# Substitution Notes on a Nanobody Against a Marinobacter STAS Domain-Containing Protein

The target was a STAS domain-containing protein from Marinobacter, and the binder was a nanobody. Residues are numbered sequentially along each chain as shown.

Target sequence: MDGYGQGTGSGQEGGSVVTGQAQAQAVNAAGDSLPTFQLAPELLDRDVLALRKLGEGFLAEQGGSACRMDLAGIDRASSVLVSLMLCWKRQAEKQGAALEFTGVSDRLVDLARMGSVADYLGLVG

Starting nanobody: QVQLQESGGGLVQAGGSLRLSCAASGSISSNNQVGWYRQAPGKQREFVAISYSTLTYDAGSVKGRFTISRDNAKNTVYLQMNSLEPEDTAVYYCNVFIDSKSYWGQGTQVTVSA

Backbone model:
Amino acid sequence: MDGYGQGTGSGQEGGSVVTGQAQAQAVNAAGDSLPTFQLAPELLDRDVLALRKLGEGFLAEQGGSACRMDLAGIDRASSVLVSLMLCWKRQAEKQGAALEFTGVSDRLVDLARMGSVADYLGLVG
Amino acid sequence: QVQLQESGGGLVQAGGSLRLSCAASGSISSNNQVGWYRQAPGKQREFVAISYSTLTYDAGSVKGRFTISRDNAKNTVYLQMNSLEPEDTAVYYCNVFIDSKSYWGQGTQVTVSA
């Protein structure tokens, strides 16, 4: 069951925005006040689908607003986690929202580089 | 530092209902993930339900019989358990994820007799 957001925020945003090297950075003049979804390791270990849906629901709540996902609570790397991040990044782009990942471990950055997706995920160091 | 205390467990007959409560010593907000997990003897702890913002999800193993809710003003999380079955027998744990840290309660025993 997919997450159901009941909010009626801004309408349909980001129509068919096509390629380019435009990489939307989550920028906020107020610093660290961006909405942030913190990934909990317990759900990653026990129910990846629920974690995926929570992240999708969080993004839906933001509409086109910049936001952040914080992985500081995750101390391991896995291809499943990279896949979740890709899923969420693609959804954010469809919504026209800038999504930033923070707290990403060196091991997870290395894994994303091995899959050639680190730049897309904004994990360049 | 957040401390969690579960209550409301006990013995109930199959088909019955229980409502678990989890009192938090610190503030919780809609931006904090709150959840319930359970562990039957000899088994791994399993996910039961989670709440974040206006979103809730429950595990397939509970098939919509359990509902997580929260009252942030009271720093309390609830699990309404309906149509209980013997396989729901377990220690139920409250979990809150705040500032990249997991906090767990000590658990409350739920026993469902046939």
């Amino acid at each position: 069951m997919d997450g159901y957001g009941q909010g009626t925020g801004s309408g349909q945003e980001g129509g068919s925005v096509v390629t380019g090297q435009a990489q939307a950075q989550a920028v906020n003049a107020a610093g660290d006040s961006l909405p942030t979804f913190q990934l909990a390791p317990e759900l990653l270990d026990r129910d990846v689908l629920a974690l995926r849906k929570l992240g999708e629901g969080f993004l839906a709540e933001q509409g086109g607003s910049a936001c952040r996902m914080d992985l500081a609570g995750i101390d391991r790397a896995s291809s499943v986690l990279v896949s979740l991040m890709l899923c969420w990044k693609r959804q954010a782009e469809k919504q026209g929202a800038a999504l930033e990942f923070t707290g990403v471990s060196d091991r997870l950055v290395d894994l994303a580089r091995m899959g050639s997706v680190a730049d897309y995920l904004g994990l360049v160091g | 530092q957040v401390q969690l205390q579960e209550s409301g467990g006990g013995l109930v007959q199959a088909g019955g209902s229980l409502r678990l409560s989890c009192a938090a010593s610190g503030s919780i907000s809609s931006n904090n993930q709150v959840g319930w997990y359970r562990q039957a003897p000899g088994k791994q702890r399993e996910f039961v339900a989670i709440s974040y913002s206006t979103l809730t999800y429950d595990a397939g193993s509970v098939k919509g019989r359990f509902t997580i809710s929260r009252d942030n003003a009271k720093n309390t999380v609830y699990l309404q358990m309906n149509s209980l079955e013997p396989e729901d027998t377990a220690v139920y744990y409250c979990n809150v994820f705040i500032d990249s840290k997991s906090y767990w309660g000590q658990g409350t025993q739920v026993t469902v007799s046939a």

Structures and binding outcomes alike were computed from modelled interfaces, not measured, so whether any of these designs truly binds is unknown.

The site on the target combined a greasy surface (F37, L39, L43, L54, F58) with charged residues around it (E42, R46, D47, K53, E61, D70). In the starting model, the nanobody's CDR1 residue Q33 lay against target F37 and its side chain hydrogen-bonded to the backbone of Q38. In CDR2, Y52 rested on F37, L54 and F58, S53 and T54 hydrogen-bonded to E61, L55 covered L54 and G57, and Y57 lay along K53 and L54. In CDR3, F97 covered Q38 to P41, S100 touched A72, and S102 hydrogen-bonded to E42. Framework residues Y37, F47 and W104 completed the contact. Each step below changed the best design so far, called the reference.

## Step 1: F97->Y with S100->G

Given F97->Y and S100->G, both in CDR3, the variant was expected to equal the reference in binding the target, and the reference was kept. Y97 held the contacts of F97 with target Q38, L39, A40 and P41, and its side chain added a hydrogen bond to the backbone of L39. G100 lost the backbone hydrogen bond to Q38 and the contact with A72. The gain and the loss may have offset each other.

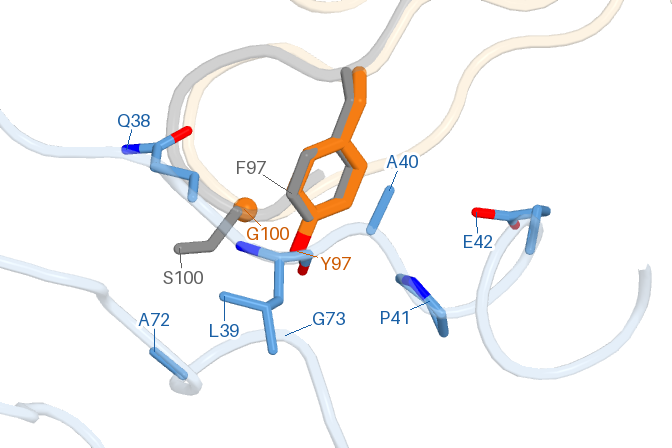
F97->Y and S100->G near target residues Q38, L39, P41 and A72, with the old side chains gray, the new ones orange and the target's residues blue. Throughout, dashed lines are the polar contacts of just the one model drawn; the text goes by what most predictions agree on, which may be fewer bonds.

## Step 2: Y52->E with N95->Y

With Y52->E in CDR2 and N95->Y in CDR3, binding was predicted to weaken, and the reference stayed. E52 still touched target F37 but left L54 and F58, which a charged side chain suits poorly. Y95 gained contact with A40 and E42. Elsewhere, Q33 lost its contacts with F37 and Q38, and S53 its hydrogen bond to E61. The two substitutions were not separated.

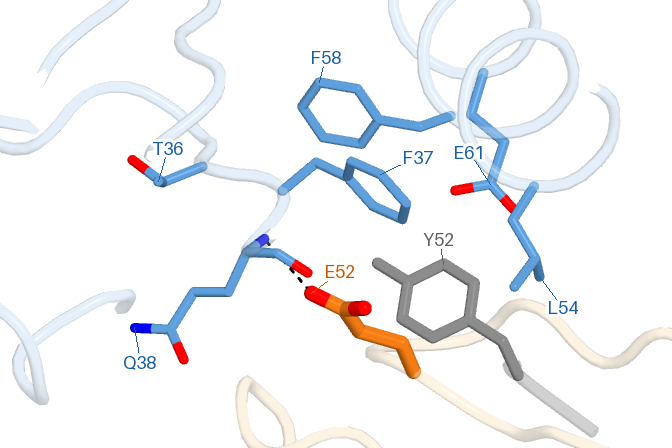
Y52->E beside target residues F37, Q38, L54 and F58.

## Step 3: D99->S

The D99->S variant was built from the reference. Toward the target, it was predicted to be neither stronger nor weaker, so the reference was unchanged. D99, in CDR3, had made a hydrogen bond from its backbone to target Q38, whereas S99 made only slight contact there. That bond probably contributed little.

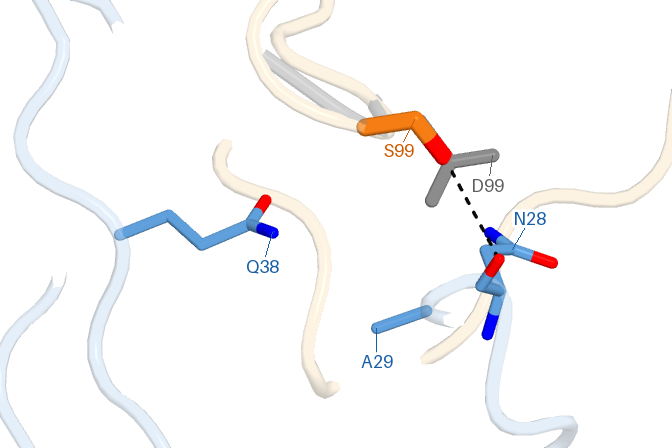
D99->S near target residue Q38, with the old binder laid onto the new pose.

## Step 4: Q33->L

Given Q33->L in CDR1, the variant was expected to fall short of the reference in binding the target, and it was not carried forward. Q33 had rested on target F37 and hydrogen-bonded to the backbone of Q38. L33 lost both and only grazed A40, L43 and L54. Leucine cannot form a side-chain hydrogen bond, which probably cost more than its greasiness returned. Y52 gained a hydrogen bond to the backbone of T36, evidently not enough to compensate.

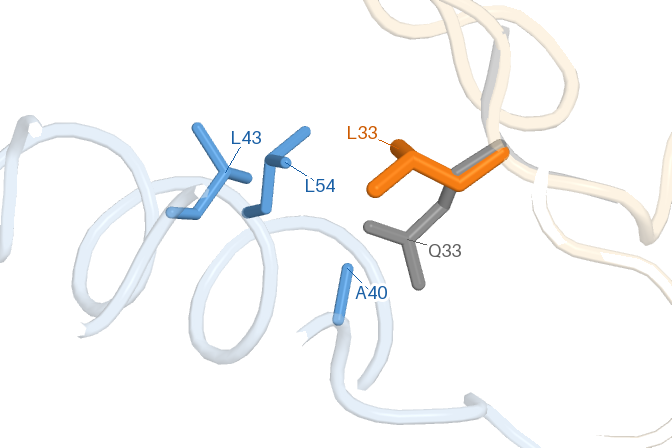
Q33->L near target residues A40, L43 and L54, with the old binder laid onto the new pose.

## Step 5: N31->I, Q33->R and S100->G

With N31->I and Q33->R in CDR1 and S100->G in CDR3, binding was predicted to weaken greatly, and the reference stayed. R33 hydrogen-bonded to the backbone of target Q38 and L39 but lost the contact with F37. G100 kept only a trace of contact with Q38, and residue 31 had no steady contact before or after. The nanobody also settled in a different pose, so the loss cannot be assigned to one substitution.

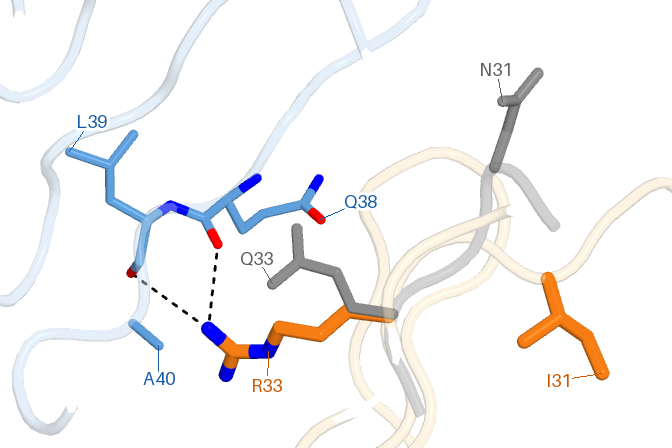
Q33->R and N31->I near target residues Q38, L39 and A40, with the old binder laid onto the new pose.

## Step 6: Y57->Q

The Y57->Q variant was built from the reference. Toward the target, it was predicted to be the stronger binder, and it became the new reference. Y57, in CDR2, had lain against target K53 and L54 and hydrogen-bonded to the backbone of K53. Q57 gave up that bond but kept both neighbors, so a smaller, polar side chain may suit this place beside a lysine. Y52 again gained a hydrogen bond to the backbone of T36, though the same gain had accompanied a weaker variant in step 4.

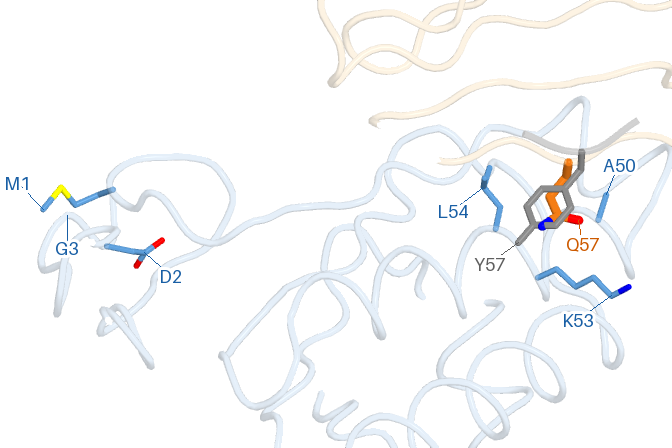
Y57->Q near target residues A50, K53 and L54.

## Step 7: F97->M with S100->A

Given F97->M and S100->A in CDR3, the variant was expected to fall far short of the reference in binding the target, and it was set aside. F97 had covered target Q38, L39, A40 and P41, while S100 made light contact around Q38, D70, A72 and G73. The model gave no reliable placement for the variant, so its contacts cannot explain the drop. Loss of the aromatic ring is one possible cause.

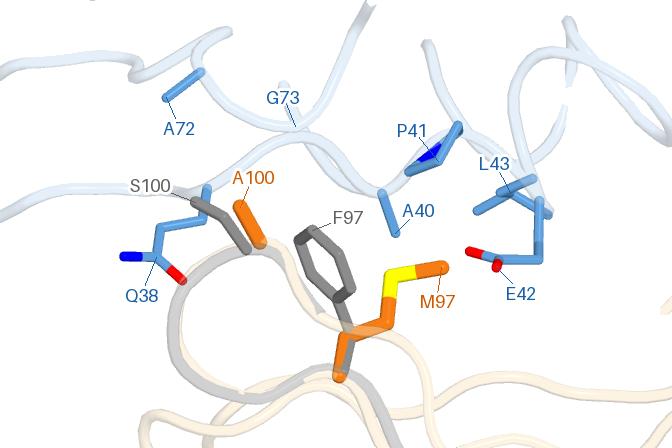
F97->M and S100->A near target residues Q38, A40, P41 and A72, with the variant laid onto the earlier design's pose.

## Step 8: T54->K with S102->D

With T54->K in CDR2 and S102->D in CDR3, binding was predicted to weaken greatly, and the reference stayed. T54 had hydrogen-bonded to target E61, and S102 to target E42. D102 would bring a negative charge toward the negative E42, a plausible source of repulsion. Without a trustworthy pose, neither substitution could be singled out.

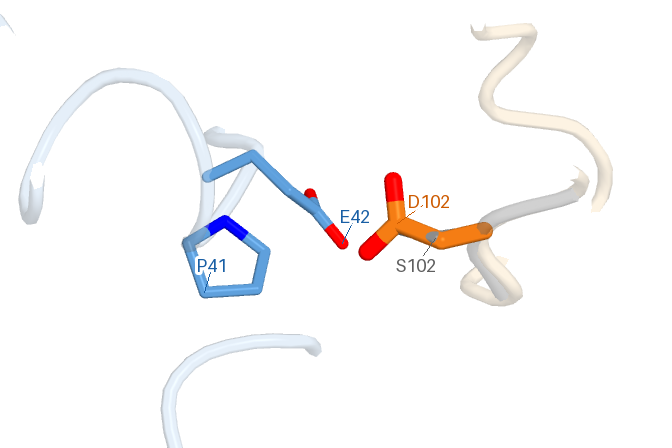
S102->D near target residues P41 and E42, with the variant laid onto the earlier design's pose.

## Step 9: Y52->A with Q57->Y

The variant with Y52->A and Q57->Y, both in CDR2, was built from the reference. Toward the target, it was predicted to be much the weaker binder, and the reference stayed. A52 lost every steady contact that Y52 had made with target F37, L54, F58 and the backbone of T36; alanine is probably too small to cover that greasy patch. Y57 touched A50 and L54 but no longer K53. The two effects remain entangled.

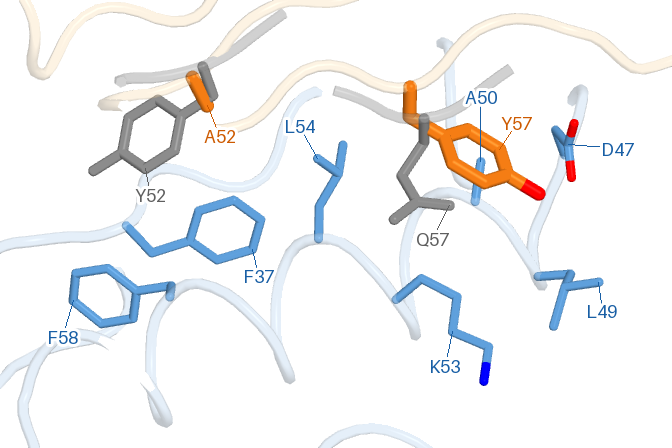
Y52->A and Q57->Y near target residues F37, K53, L54 and F58.

## Step 10: A59->I

Given A59->I in CDR2, the variant was expected to fall far short of the reference in binding the target, and it was not carried forward. Both A59 and I59 made only slight contact with target D47, and no other contact changed. The contacts therefore do not explain this large predicted loss.

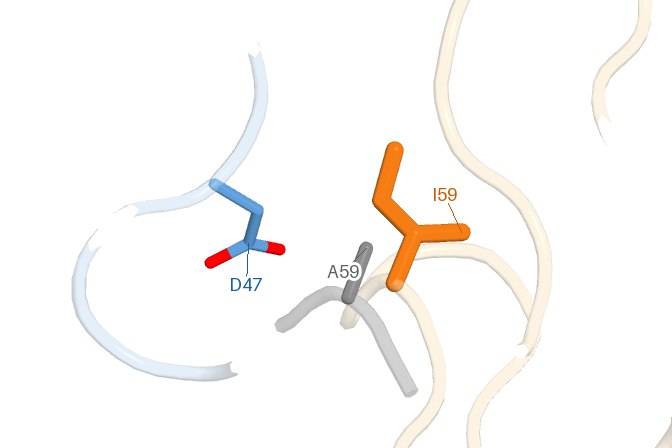
A59->I near target residue D47.

## Step 11: Q57->A with S100->D

With Q57->A in CDR2 and S100->D in CDR3, binding was predicted to weaken greatly, and the reference stayed. Q57 had rested on target K53 and L54, while S100 lay lightly near Q38, D70, A72 and G73. D100 would place a negative charge near the negative D70, which may have been unfavorable. The variant's pose was too uncertain to test this or to divide the blame.

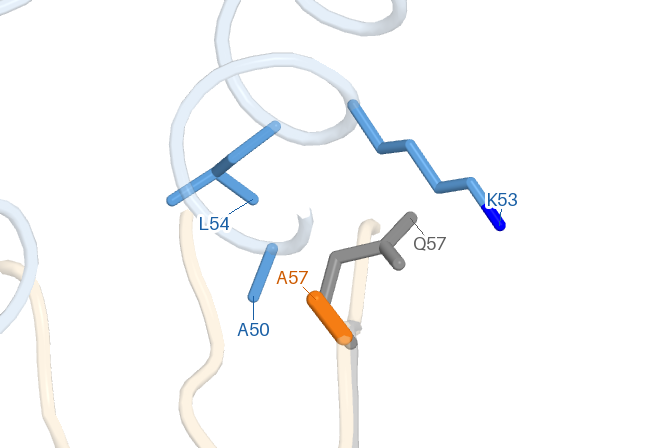
Q57->A near target residues A50, K53 and L54, with the variant laid onto the earlier design's pose.

## Step 12: Q33->N, S53->G and Q57->Y

The variant with Q33->N in CDR1 and S53->G and Q57->Y in CDR2 was built from the reference. Toward the target, it was predicted to be much the weaker binder, and the reference stayed. N33, one carbon shorter, kept the hydrogen bond to the backbone of target Q38 but lost F37. G53, with no side chain, lost the hydrogen bond to E61. Y57 touched A50 and K53 rather than K53 and L54. The share of each is unknown.

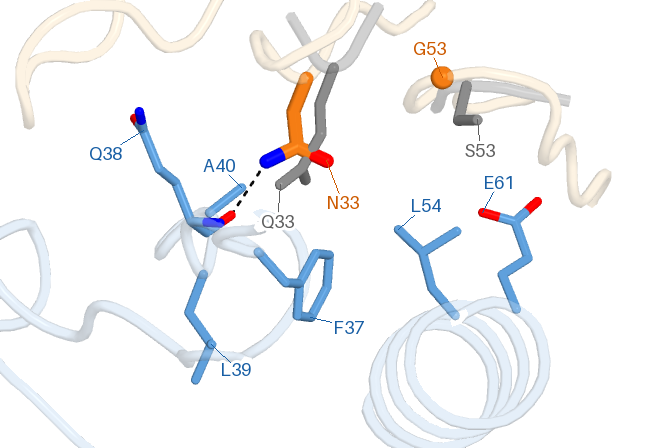
Q33->N and S53->G near target residues F37, Q38 and E61.

## Step 13: L55->E, A59->E and F97->M

Given L55->E and A59->E in CDR2 and F97->M in CDR3, the variant was expected to fall far short of the reference in binding the target, and it was set aside. L55 had covered target L54, G57, F58 and E61, a poor setting for a negative glutamate. A59 had grazed D47, and F97 had covered Q38 to P41. The new pose was unreliable, so the three effects cannot be separated.

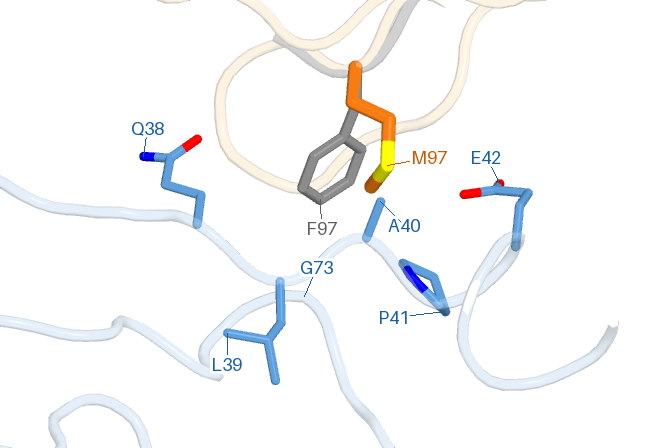
F97->M near target residues Q38, L39, A40 and P41, with the variant laid onto the earlier design's pose.

## Step 14: Y52->F, Q57->E and F97->Y

With Y52->F and Q57->E in CDR2 and F97->Y in CDR3, binding was predicted to improve, and this variant became the new reference. F52 kept target F37, L54 and F58 while losing the hydrogen bond to the backbone of T36. E57 stayed against K53 and L54, where its negative charge may suit the lysine. Y97 kept the contacts of F97 and added a hydrogen bond to the backbone of L39. The gain belongs to the trio, not to any one member.

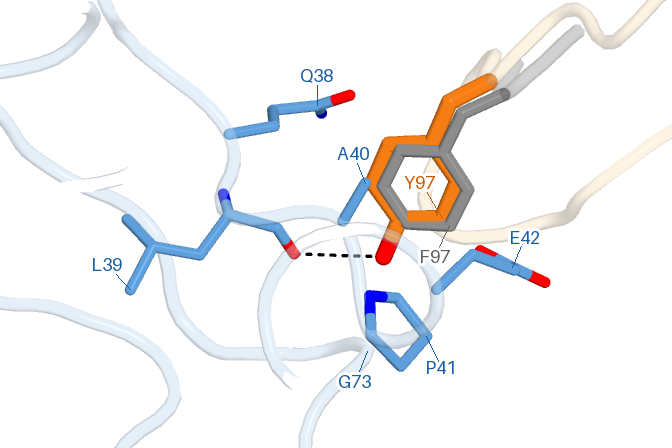
F97->Y near target residues Q38, L39, A40 and P41.

## Step 15: I98->R with S100->N

The variant with I98->R and S100->N, both in CDR3, was built from the reference. Toward the target, it was predicted to be the stronger binder, and it became the new reference. S100 had touched only target A72. N100 touched A72 and G73, hydrogen-bonded to D70, and made a backbone hydrogen bond to Q38. Its longer polar side chain probably helped, but R98, which grazed Q38 just as I98 had, was not tested apart.

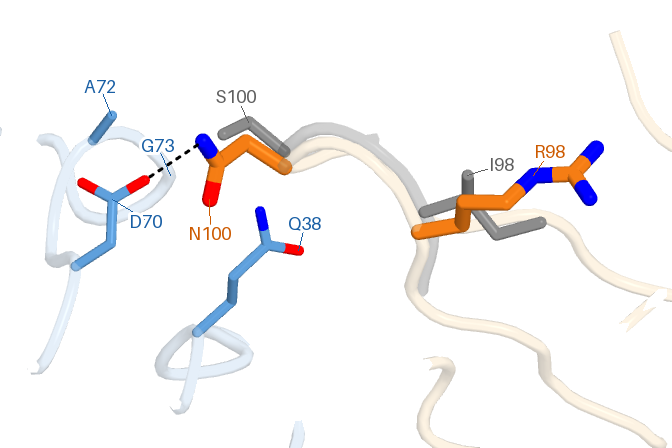
S100->N and I98->R near target residues Q38, D70, A72 and G73.

## Step 16: F52->W with R98->M

Given F52->W in CDR2 and R98->M in CDR3, the variant was expected to fall short of the reference in binding the target, and the reference stayed. W52 kept target F37 and F58 but exchanged L54 for T36. Q33 lost F37, and S53 and T54 each lost a hydrogen bond to E61. The bulkier ring may have disturbed its surroundings, although M98 also lost its slight contact with Q38.

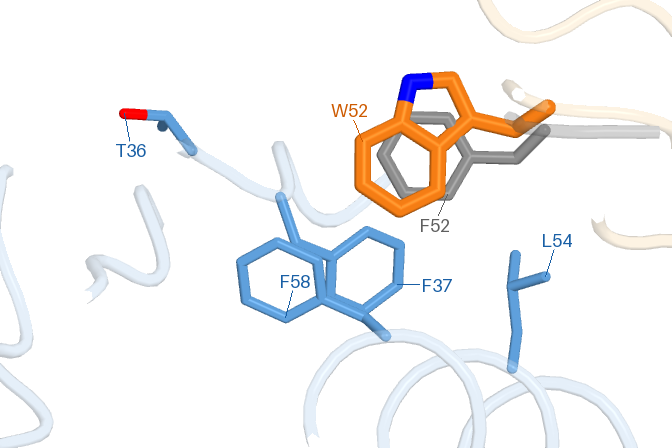
F52->W near target residues T36, F37, L54 and F58.

## Step 17: F52->A, T54->Y and Y97->V

With F52->A and T54->Y in CDR2 and Y97->V in CDR3, binding was predicted to weaken greatly, and the reference stayed. A52 lost its steady contacts. Y54 spread over target F37, L54, G57, F58 and E61 but gave up its hydrogen bonds to E61. V97 kept only A40. E57 formed a salt bridge with K53, yet this did not rescue the variant. Losing two aromatic side chains probably hurt, though the substitutions were not separated.

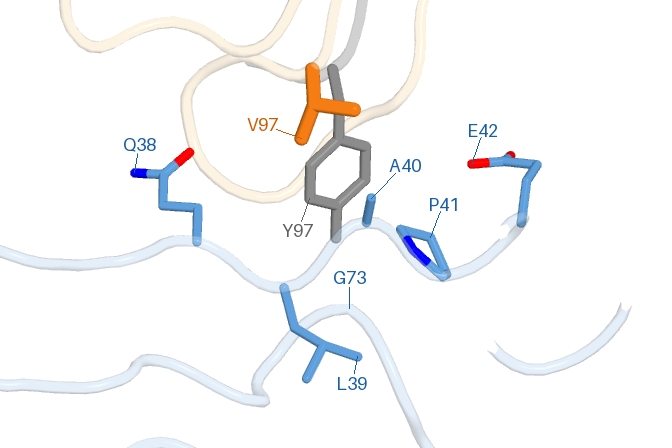
Y97->V near target residues Q38, L39, A40 and P41.

## Step 18: Q33->P

The Q33->P variant was built from the reference. Toward the target, it was predicted to be neither stronger nor weaker, so the reference was unchanged. P33 touched target Q38 and A40 in place of F37 and lost the side-chain hydrogen bond to Q38. N31 gained a backbone hydrogen bond to Q38 and Y97 a hydrogen bond to the backbone of G73, while T54, D99 and N100 each lost a backbone hydrogen bond. These exchanges may have balanced.

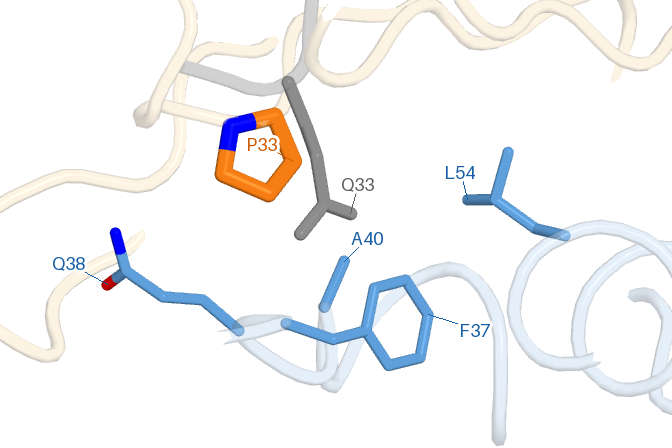
Q33->P near target residues F37, Q38, A40 and L54.

## Final design

The best design was the one from step 15, predicted to bind far better than the start. It carried Y52->F, Y57->E, F97->Y, I98->R and S100->N.

Final nanobody: QVQLQESGGGLVQAGGSLRLSCAASGSISSNNQVGWYRQAPGKQREFVAISFSTLTEDAGSVKGRFTISRDNAKNTVYLQMNSLEPEDTAVYYCNVYRDNKSYWGQGTQVTVSA

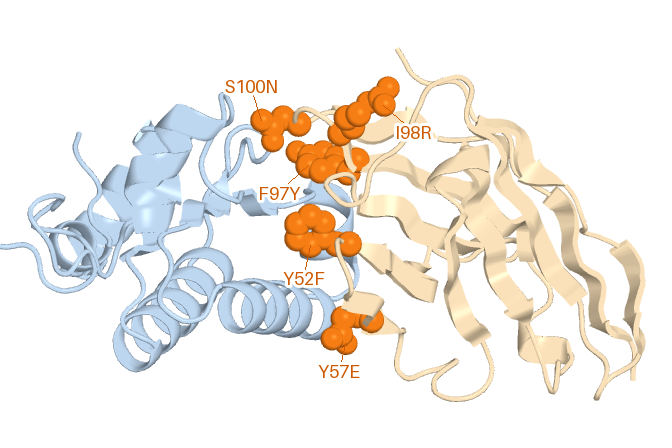
The whole final complex, with the target pale blue, the binder pale orange and the side chains that differ from the start shown as orange spheres.

## What this target wants from a binder

The predictions favor an aromatic side chain at binder position 52, over target F37, L54 and F58. Phenylalanine and tyrosine both served there, while glutamate, alanine and tryptophan appeared only in weaker variants, always with other changes. Position 97 likewise favors an aromatic residue against Q38 to P41: tyrosine was at least tolerated, and methionine and valine occurred only in much weaker combinations.

Position 57, beside K53, favors a polar side chain. Glutamine beat tyrosine on its own, and glutamate arrived within a winning trio. At position 100, asparagine is favored for its reach to D70, though it came with I98->R; alanine and aspartate appeared only in losing pairs.

At position 33, glutamine is a sound choice and proline was an even exchange, but leucine alone was weaker. S53 and T54 are best kept for their hydrogen bonds to E61, and L55 for its greasy cover, although their replacements were tested only in combination. A59 should stay small, for reasons the contacts do not show. D99 appears open to change.

What to avoid, as a cautious inference, is negative charge facing E42 or D70, and small or charged residues where the greasy patch needs an aromatic ring.